# A Minibinder on the Helices and Loops of a CaMKII Association Domain

The surface covered by this 72-residue minibinder consisted mainly of helices and their connecting loops, with a few strands alongside. It belonged to a calcium/calmodulin-dependent protein kinase II (CaMKII) association-domain protein from Selenastraceae. All structures were computed, so every effect on binding described here is a prediction, not a measurement.

Target sequence: MATDDLRAHLLKLQQEQLNAIGRGDYEAYAELCCGRMSCFEPEARGNLVEGLPFHETYFKHRAAGGATALLNTMSRPLVQLLGGEGDAAVGAVISYVRLVQVKDAEGKHATTATQETRVWERRRPGTGAEPWGTWINVHLHRSPA

Starting binder: MSIEEIAKKSAKEIFSSLDPEEAEELKDELTDILVRLFNRGLDPDSELGKIADAILYVILFEDDDDDDSILF

In silico complex, binder last:
């Protein structure tokens, strides 16, 4: 019950991050990311990205091009808690297929899929105002599906 | 013409002057270098960062393939 609530909270955070990406909101995205976040993704052509400056360039290009918001959906997400359950959990691995959709005015979708693994770390314990504590995304691995 | 536009134009000309295999190899090498610069703290808004960003734009978005809109 409490552990299932934590998994639901983490999935909510993960969806919030994907929503920020989808609407091109770098500030909201960066608030969920470790400043030293590491990343493998196709855009870096096999190079390990460290920190957010590389990510920021992509958000800048979307803004400059008048980008359309993308709908991001997680297919069959799995949350694996690290170090224990509930309050004892210190990290989480969240894995899913990310479906990326653009709707046209006729309601049609163009859909692509990627596989993502994101590692989250608990930075502060739960409090009354934040019962699950503070969590930050510290690593992403994204592969084409 | 801004430094960003100059960098974009130069990158496009260089890539189009190469055969496809050489162009992809150069894009791989440039991406490696640019990722290393950003990892070492290159500010995307600095003058060098603007040049780096412009080159990345051409590598990522000015190809014939428009399927690469997905980001992290």
């Amino acid at each position: 019950m409490a552990t299932d609530d934590l998994r639901a909270h983490l999935l909510k955070l993960q969806q919030e991050q994907l929503n920020a990406i989808g609407r091109g909101d770098y500030e909201a995205y960066a608030e969920l990311c470790c400043g030293r976040m590491s990343c493998f993704e196709p855009e870096a052509r096999g190079n390990l990205v460290e920190g957010l400056p590389f990510h920021e360039t992509y958000f800048k290009h979307r803004a400059a091009g008048g980008a359309t918001a993308l709908l991001n959906t997680m297919s069959r997400p799995l949350v694996q808690l690290l170090g224990g359950e509930g309050d004892a959990a210190v990290g989480a691995v969240i894995s899913y297929v990310r479906l990326v959709q653009v709707k046209d005015a006729e309601g049609k979708h163009a859909t692509t899929a990627t596989q993502e693994t994101r590692v989250w770390e608990r930075r502060r314990p739960g409090t009354g105002a934040e019962p699950w504590g503070t969590w930050i995304n510290v690593h992403l691995h994204r592969s084409p599906a | 013409m801004s430094i960003e536009e100059i960098a974009k134009k130069s990158a496009k000309e260089i890539f189009s002057s190469l055969d496809p295999e050489e162009a992809e190899e150069l894009k791989d090498e440039l991406t490696d270098i640019l990722v290393r610069l950003f990892n070492r703290g290159l500010d995307p808004d600095s003058e060098l960062g603007k040049i780096a960003d412009a080159i990345l734009y051409v590598i990522l978005f000015e190809d014939d393939d428009d399927d690469d809109s997905i980001l992290f």

At the start, the binder's helix 2 ran along target residues Ala44 to Phe54, helix 3 lay against target Phe54 to His61, and the C-terminal tail reached toward target Tyr29 and Arg98. Each candidate was compared with the parent, the best design up to that point. Target residues are always identified as such, and all others belong to the binder.

## Helix 2 and the tail

The first candidate carried D28S/L60I, and predicted affinity fell. In helix 2, Ser28 exchanged the aspartate's salt bridge with target Arg45 for hydrogen bonds to that residue's backbone and to target Asn47. In helix 3, Ile60 met target Phe54 and Thr57, whereas leucine had met target Glu43 and Tyr58. Either the lost charge pair or the shifted packing could have been responsible.

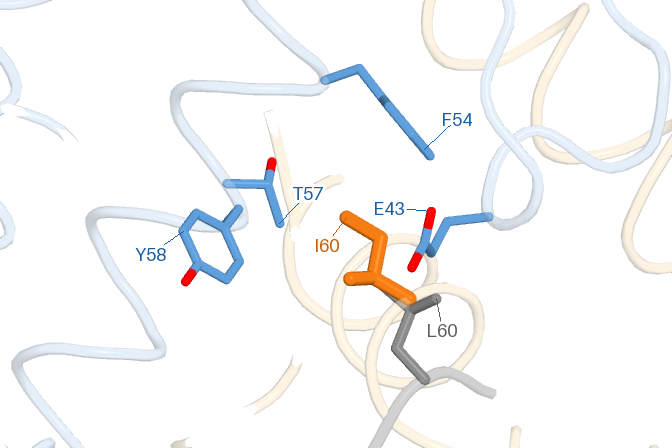
The L60I edit beside target Glu43, Phe54, Thr57 and Tyr58, with the old side chain gray, the new one orange and target residues blue. These views use one predicted model apiece and draw its polar contacts as dashes; the text counts only contacts that most of the models share.

With D32K/F38Y, predicted binding was improved. Lys32 touched target Asn47 just as aspartate had, while Tyr38, further along helix 2, kept its contact with target Pro53 and added target Phe54. Elsewhere, Asp53 gained a salt bridge with target Lys60, and Asp45 no longer lay close to the like charge of target Glu56. Broader ring packing and better charge pairing may both have helped. This candidate became the parent.

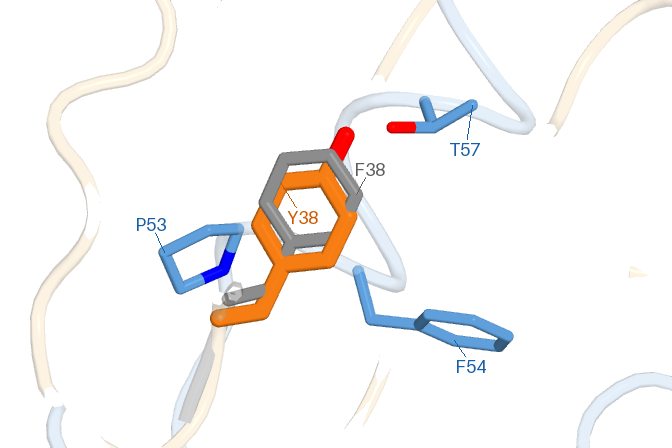
The F38Y edit with target Pro53, Phe54 and Thr57.

The tail edits S69I/I70P/F72P made the modelled interaction stronger. Ile69 reached target Ala67 and Val102, where serine had found no steady partner, and Pro70 settled against target Glu43 and Tyr58. In the parent, Phe72 had touched only target Tyr58. Pro72 nestled among target Ile21, Tyr29, His55, Tyr58 and Phe59, and its backbone hydrogen-bonded to target Arg98 and Arg118. Proline restricts backbone motion and packs well against aromatic rings, which plausibly helped seat the tail. All three edits were carried forward.

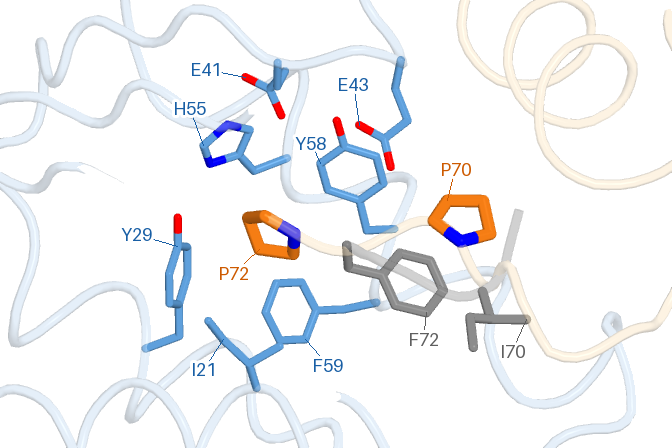
The F72P and I70P edits among target Ile21, Tyr29, Glu43, His55, Tyr58 and Phe59.

Predicted binding was essentially unchanged by K27R/D68N/L71E, and the parent was kept. Arg27 in helix 2 still lay against target Arg45, a like charge, and position 68 in the tail still only grazed target Thr112. Glu71 formed salt bridges with target Arg62 and Arg98 but gave up leucine's contacts with target Leu70 and Val100. The new charge pairs may simply have offset the lost nonpolar packing.

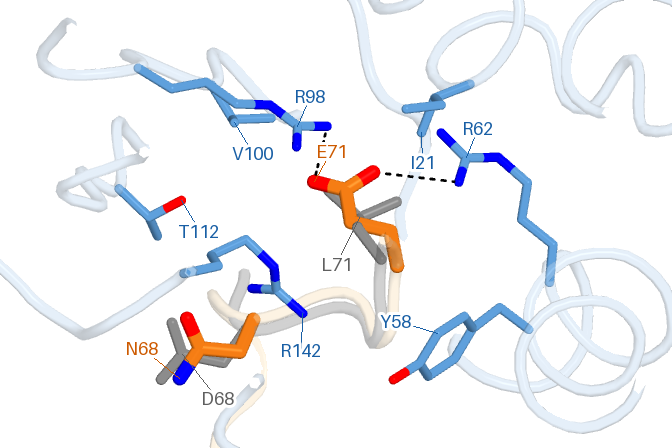
The L71E and D68N edits near target Ile21, Arg62, Arg98, Val100 and Thr112.

## Helix 3 and its neighbours

After N39L/D53K, predicted affinity fell sharply, and the candidate was dropped. The complex could not be modelled reliably, so only the old contacts offered clues. Asn39 in helix 2 had hydrogen-bonded to the backbone of target Leu48 and Glu50, which a leucine side chain cannot do. Asp53 in helix 3 had paired with target Lys60, which a lysine would be expected to repel.

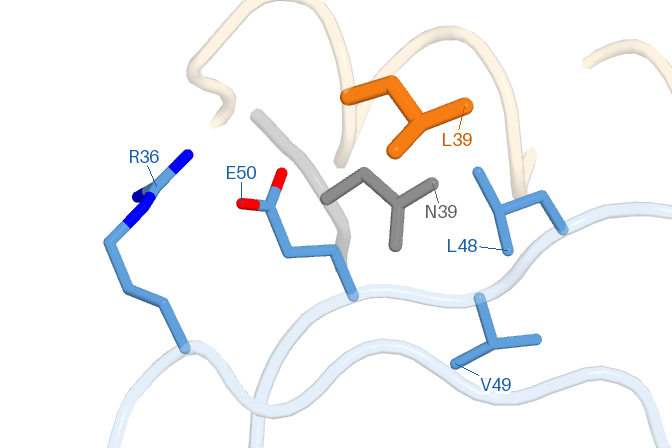
The N39L edit beside target Leu48, Val49 and Glu50.

The candidate with K27D/D28Y/Y57N gave a much weaker modelled interaction and was discarded. Asp27 gained a salt bridge with target Arg45, but Tyr28 could only rest against that arginine, and Glu24 lost its own bridge to it. In helix 3, the smaller Asn57 still touched target His61 but no longer reached target Ala64. An acid at position 27 evidently did not make up for the combined losses.

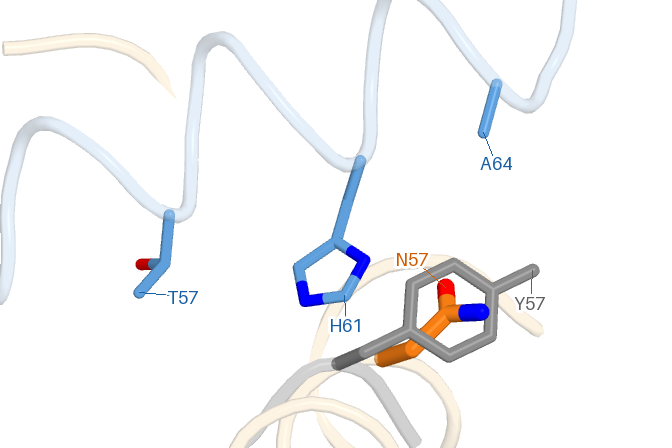
The Y57N edit near target Thr57, His61 and Ala64.

K32S/D53L left predicted affinity about level, so the parent stayed. Ser32 hydrogen-bonded to target Asn47. Leu53 replaced the aspartate's side-chain hydrogen bonds and salt bridge with packing against target Thr57, Lys60 and His61, and its backbone hydrogen-bonded to that histidine. The charge at position 53 therefore seemed dispensable, perhaps because these target side chains also offer nonpolar surface.

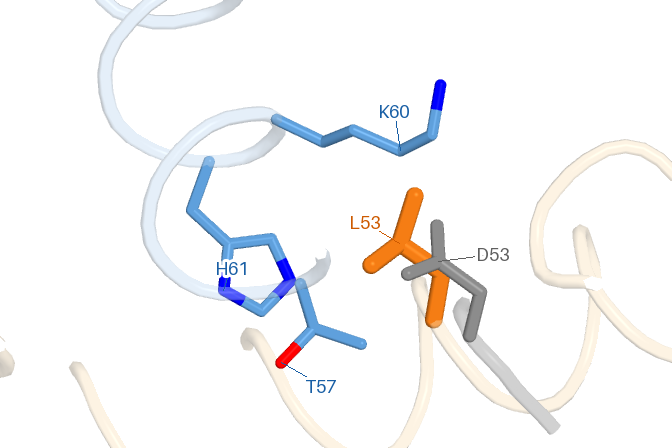
The D53L edit with target Thr57, Lys60 and His61.

For D28Y/P44H/D53T, predicted binding was greatly reduced, and none of the edits was kept. His44, in the loop after helix 2, met target Pro53, Glu56 and Lys60 and hydrogen-bonded to the proline's backbone, where Pro44 had made little contact. Thr53, however, held only a backbone hydrogen bond to target His61, and Tyr28 again lacked the salt bridge with target Arg45. Every replacement of Asp28 had now accompanied a decline, which suggested that this acid mattered, although it was never edited alone.

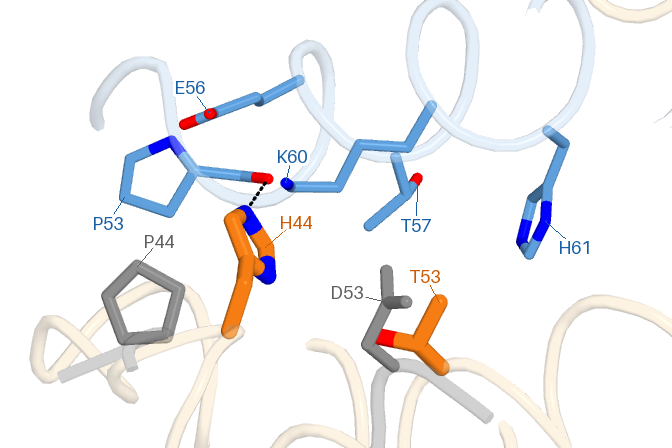
The P44H and D53T edits near target Pro53, Glu56, Thr57, Lys60 and His61.

The modelled interaction was about as strong with K32R/D53S as in the parent, which was retained. Arg32 preserved the contact with target Asn47. Ser53, like threonine before it, made only a backbone hydrogen bond to target His61. Because that loss was tolerated here, it seemed an unlikely sole cause of the previous decline.

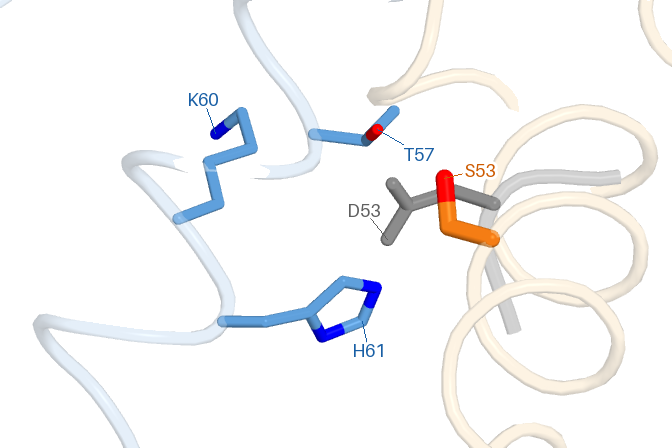
The D53S edit beside target Thr57, Lys60 and His61.

Likewise, K32Y/F61Y produced no clear change in predicted binding and was set aside. Tyr32 was another side chain able to rest against target Asn47, suggesting an undemanding site. In helix 3, Tyr61 stayed on target His61 but lost phenylalanine's contact with target Tyr58.

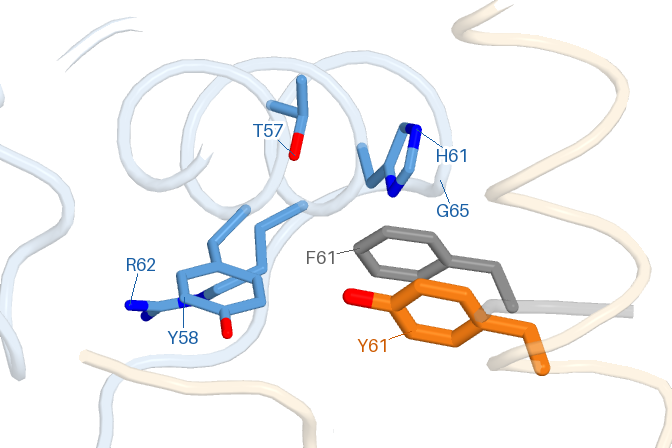
The F61Y edit near target Tyr58, His61 and Arg62.

Predicted affinity fell with Y38A/Y57M, leaving the parent in place. Ala38 was too short to do more than brush target Pro53 and Phe54, which tyrosine had covered. Met57 kept target His61 and traded target Ala64 for target Thr57. The uncovered nonpolar patch was a plausible cause, though the loss of the ring at position 57 could also have counted.

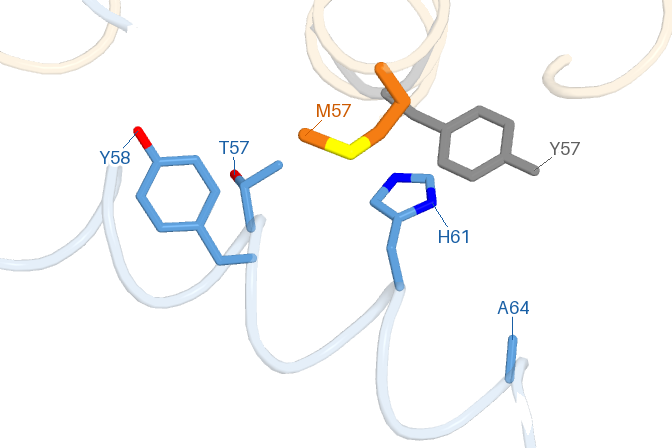
The Y57M edit with target Thr57, His61 and Ala64.

## The tail, the loop and the helix edges

When L60N/L71T was introduced, predicted affinity rose. Asn60 stayed against target Glu43 and added a hydrogen bond to its backbone. Thr71 lost leucine's contacts with target Leu70 and Val100, but kept target Ile21 and hydrogen-bonded to target Arg98. Small polar side chains may have suited these sites, where polar groups bordered nonpolar surface. This candidate became the parent.

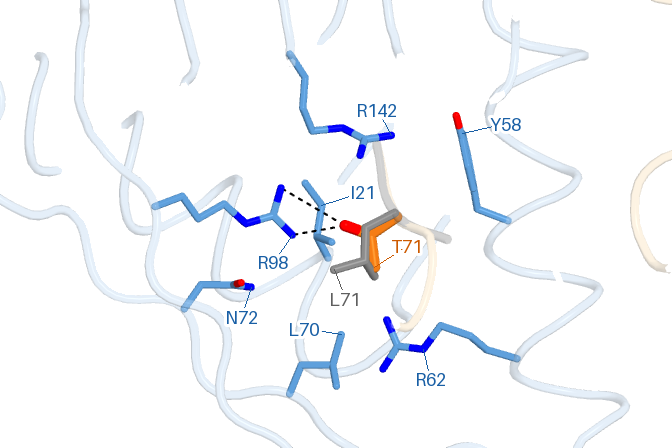
The L71T edit among target Ile21, Leu70, Arg98 and Arg142.

E24P/T31A/D68R made the modelled interaction far weaker and was not kept. Pro24 lost the salt bridge with target Arg45, and proline can also distort a helix. Ala31 no longer touched target Ala44. In the tail, Arg68 formed a salt bridge with target Glu43 but brought a positive charge close to target Arg45. Together, the edits probably made the surroundings of that target arginine less favorable.

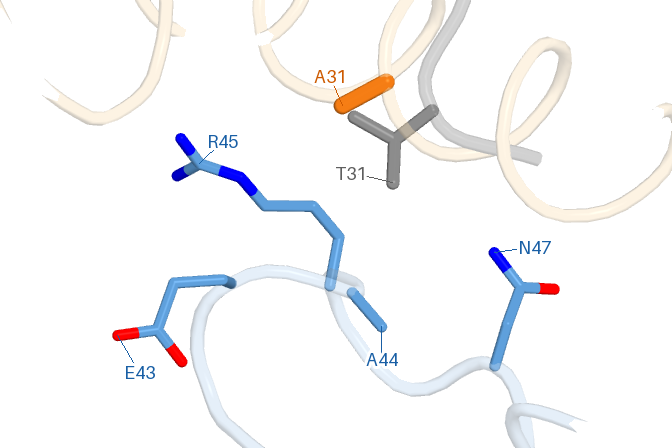
The T31A edit near target Glu43, Ala44, Arg45 and Asn47.

Predicted binding was improved by P44N/D53L, and both edits passed into the parent. Pro44 had by then been resting against target Pro53, Glu56 and Lys60. Asn44 kept the contact with the lysine and hydrogen-bonded to both the backbone of target Pro53 and target Glu56. Leu53 again lay across target Thr57, Lys60 and His61. Since D53L had appeared in a neutral candidate, Asn44 was the likelier contributor, but the parent and the accompanying edit had differed then.

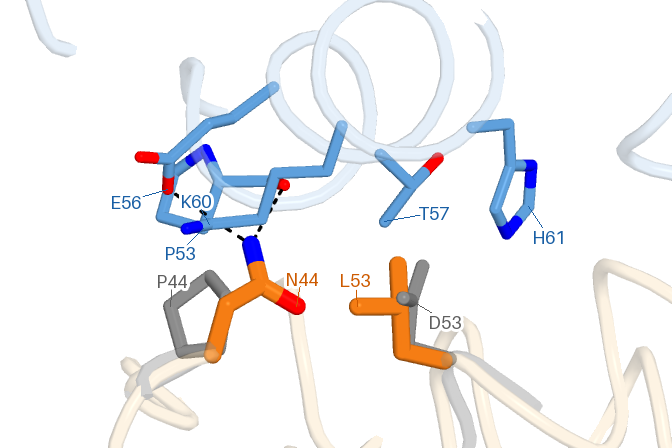
The D53L and P44N edits with target Pro53, Glu56, Thr57, Lys60 and His61.

The next candidate, N39R/N60L, had reduced predicted binding and was dropped. Arg39 gained a salt bridge with target Glu50 but lost asparagine's hydrogen bond to the backbone of target Leu48 and its contact with target Val49. Leu60 touched target Glu43, as Asn60 did in this parent. The contacts pointed more toward position 39, where a short amide seemed to fit the target's backbone better than a long charged chain.

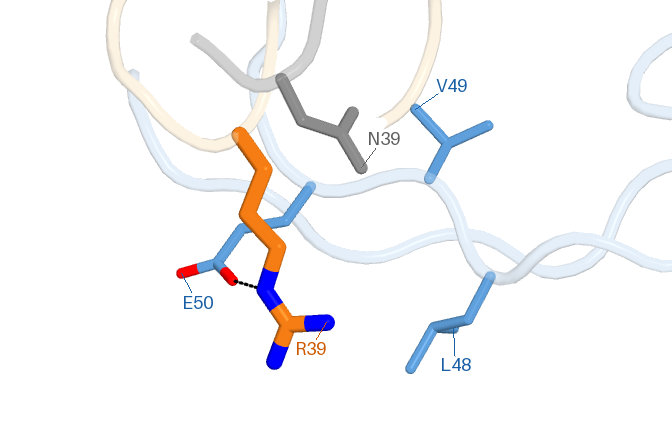
The N39R edit beside target Leu48, Val49 and Glu50.

With T31A/I59M/D67E, predicted affinity held steady, and the parent remained. Ala31 again lost target Ala44, Met59 in helix 3 skimmed target Arg45 as isoleucine had, and Glu67 in the tail left target Ala110 without finding a firm partner. Tolerance of T31A here suggested that the large decline with E24P/T31A/D68R owed more to the other two edits.

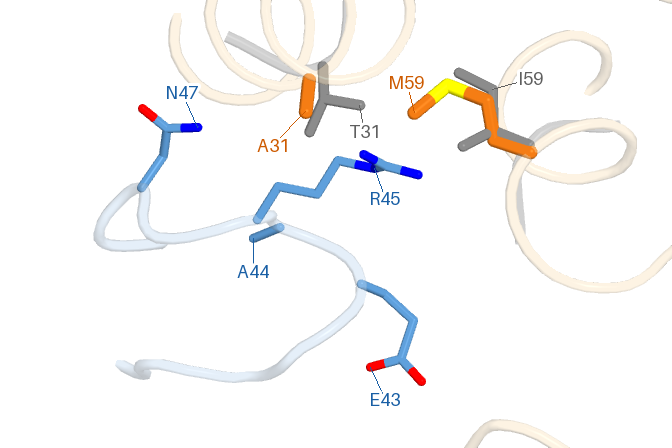
The T31A and I59M edits near target Glu43, Ala44, Arg45 and Asn47.

F61Q/D68I also left predicted binding about the same and was not adopted. Gln61 hydrogen-bonded to target His61 while giving up phenylalanine's contact with target Arg62, apparently an even exchange. Ile68, like aspartate, scarcely reached target Thr112.

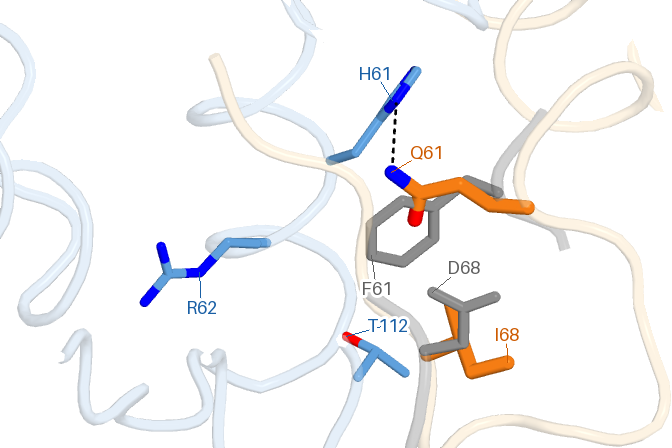
The F61Q and D68I edits with target His61, Arg62 and Thr112.

## The whole interface

The best design was the candidate that added P44N/D53L, and it differed from the start by D32K/F38Y/P44N/D53L/L60N/S69I/I70P/L71T/F72P. Its predicted binding was greatly improved over the starting binder, and its interface was modelled with confidence.

Final binder: MSIEEIAKKSAKEIFSSLDPEEAEELKDELTKILVRLYNRGLDNDSELGKIALAILYVINFEDDDDDDIPTP

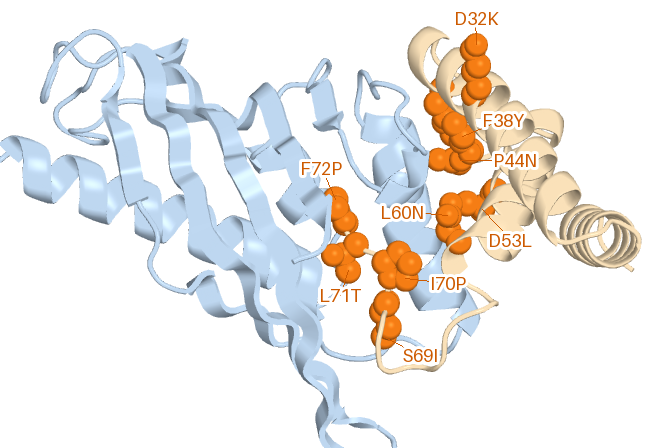
The final complex, with the target pale blue, the binder pale orange and the side chains that differ from the start as orange spheres.

Because edits always came in groups, the preferences at single positions remained inferences. Along helix 2, the predictions favored acids at positions 24 and 28 for target Arg45, an aromatic ring at 38 over target Pro53 and Phe54, and asparagine at 39 for the backbone of target Leu48 and Glu50. Val35, never edited, supplied nonpolar contact between them. In the following loop and helix 3, the favored set was a hydrogen-bonding asparagine at 44, leucine at 53, tyrosine at 57 against target His61, and asparagine at 60 beside target Glu43. In the tail, it was isoleucine at 69, prolines at 70 and 72 against the target's aromatic side chains, and a small polar threonine at 71 for target Arg98.

Positions 32 and 61 accepted varied side chains, and new salt bridges did not reliably raise predicted affinity. The predictions argued against removing the acids at 24 and 28, stripping the rings from 38 and 57, or replacing Asn39, and they gave reason for caution about positive charges at 53 and 68, close to target Lys60 and Arg45.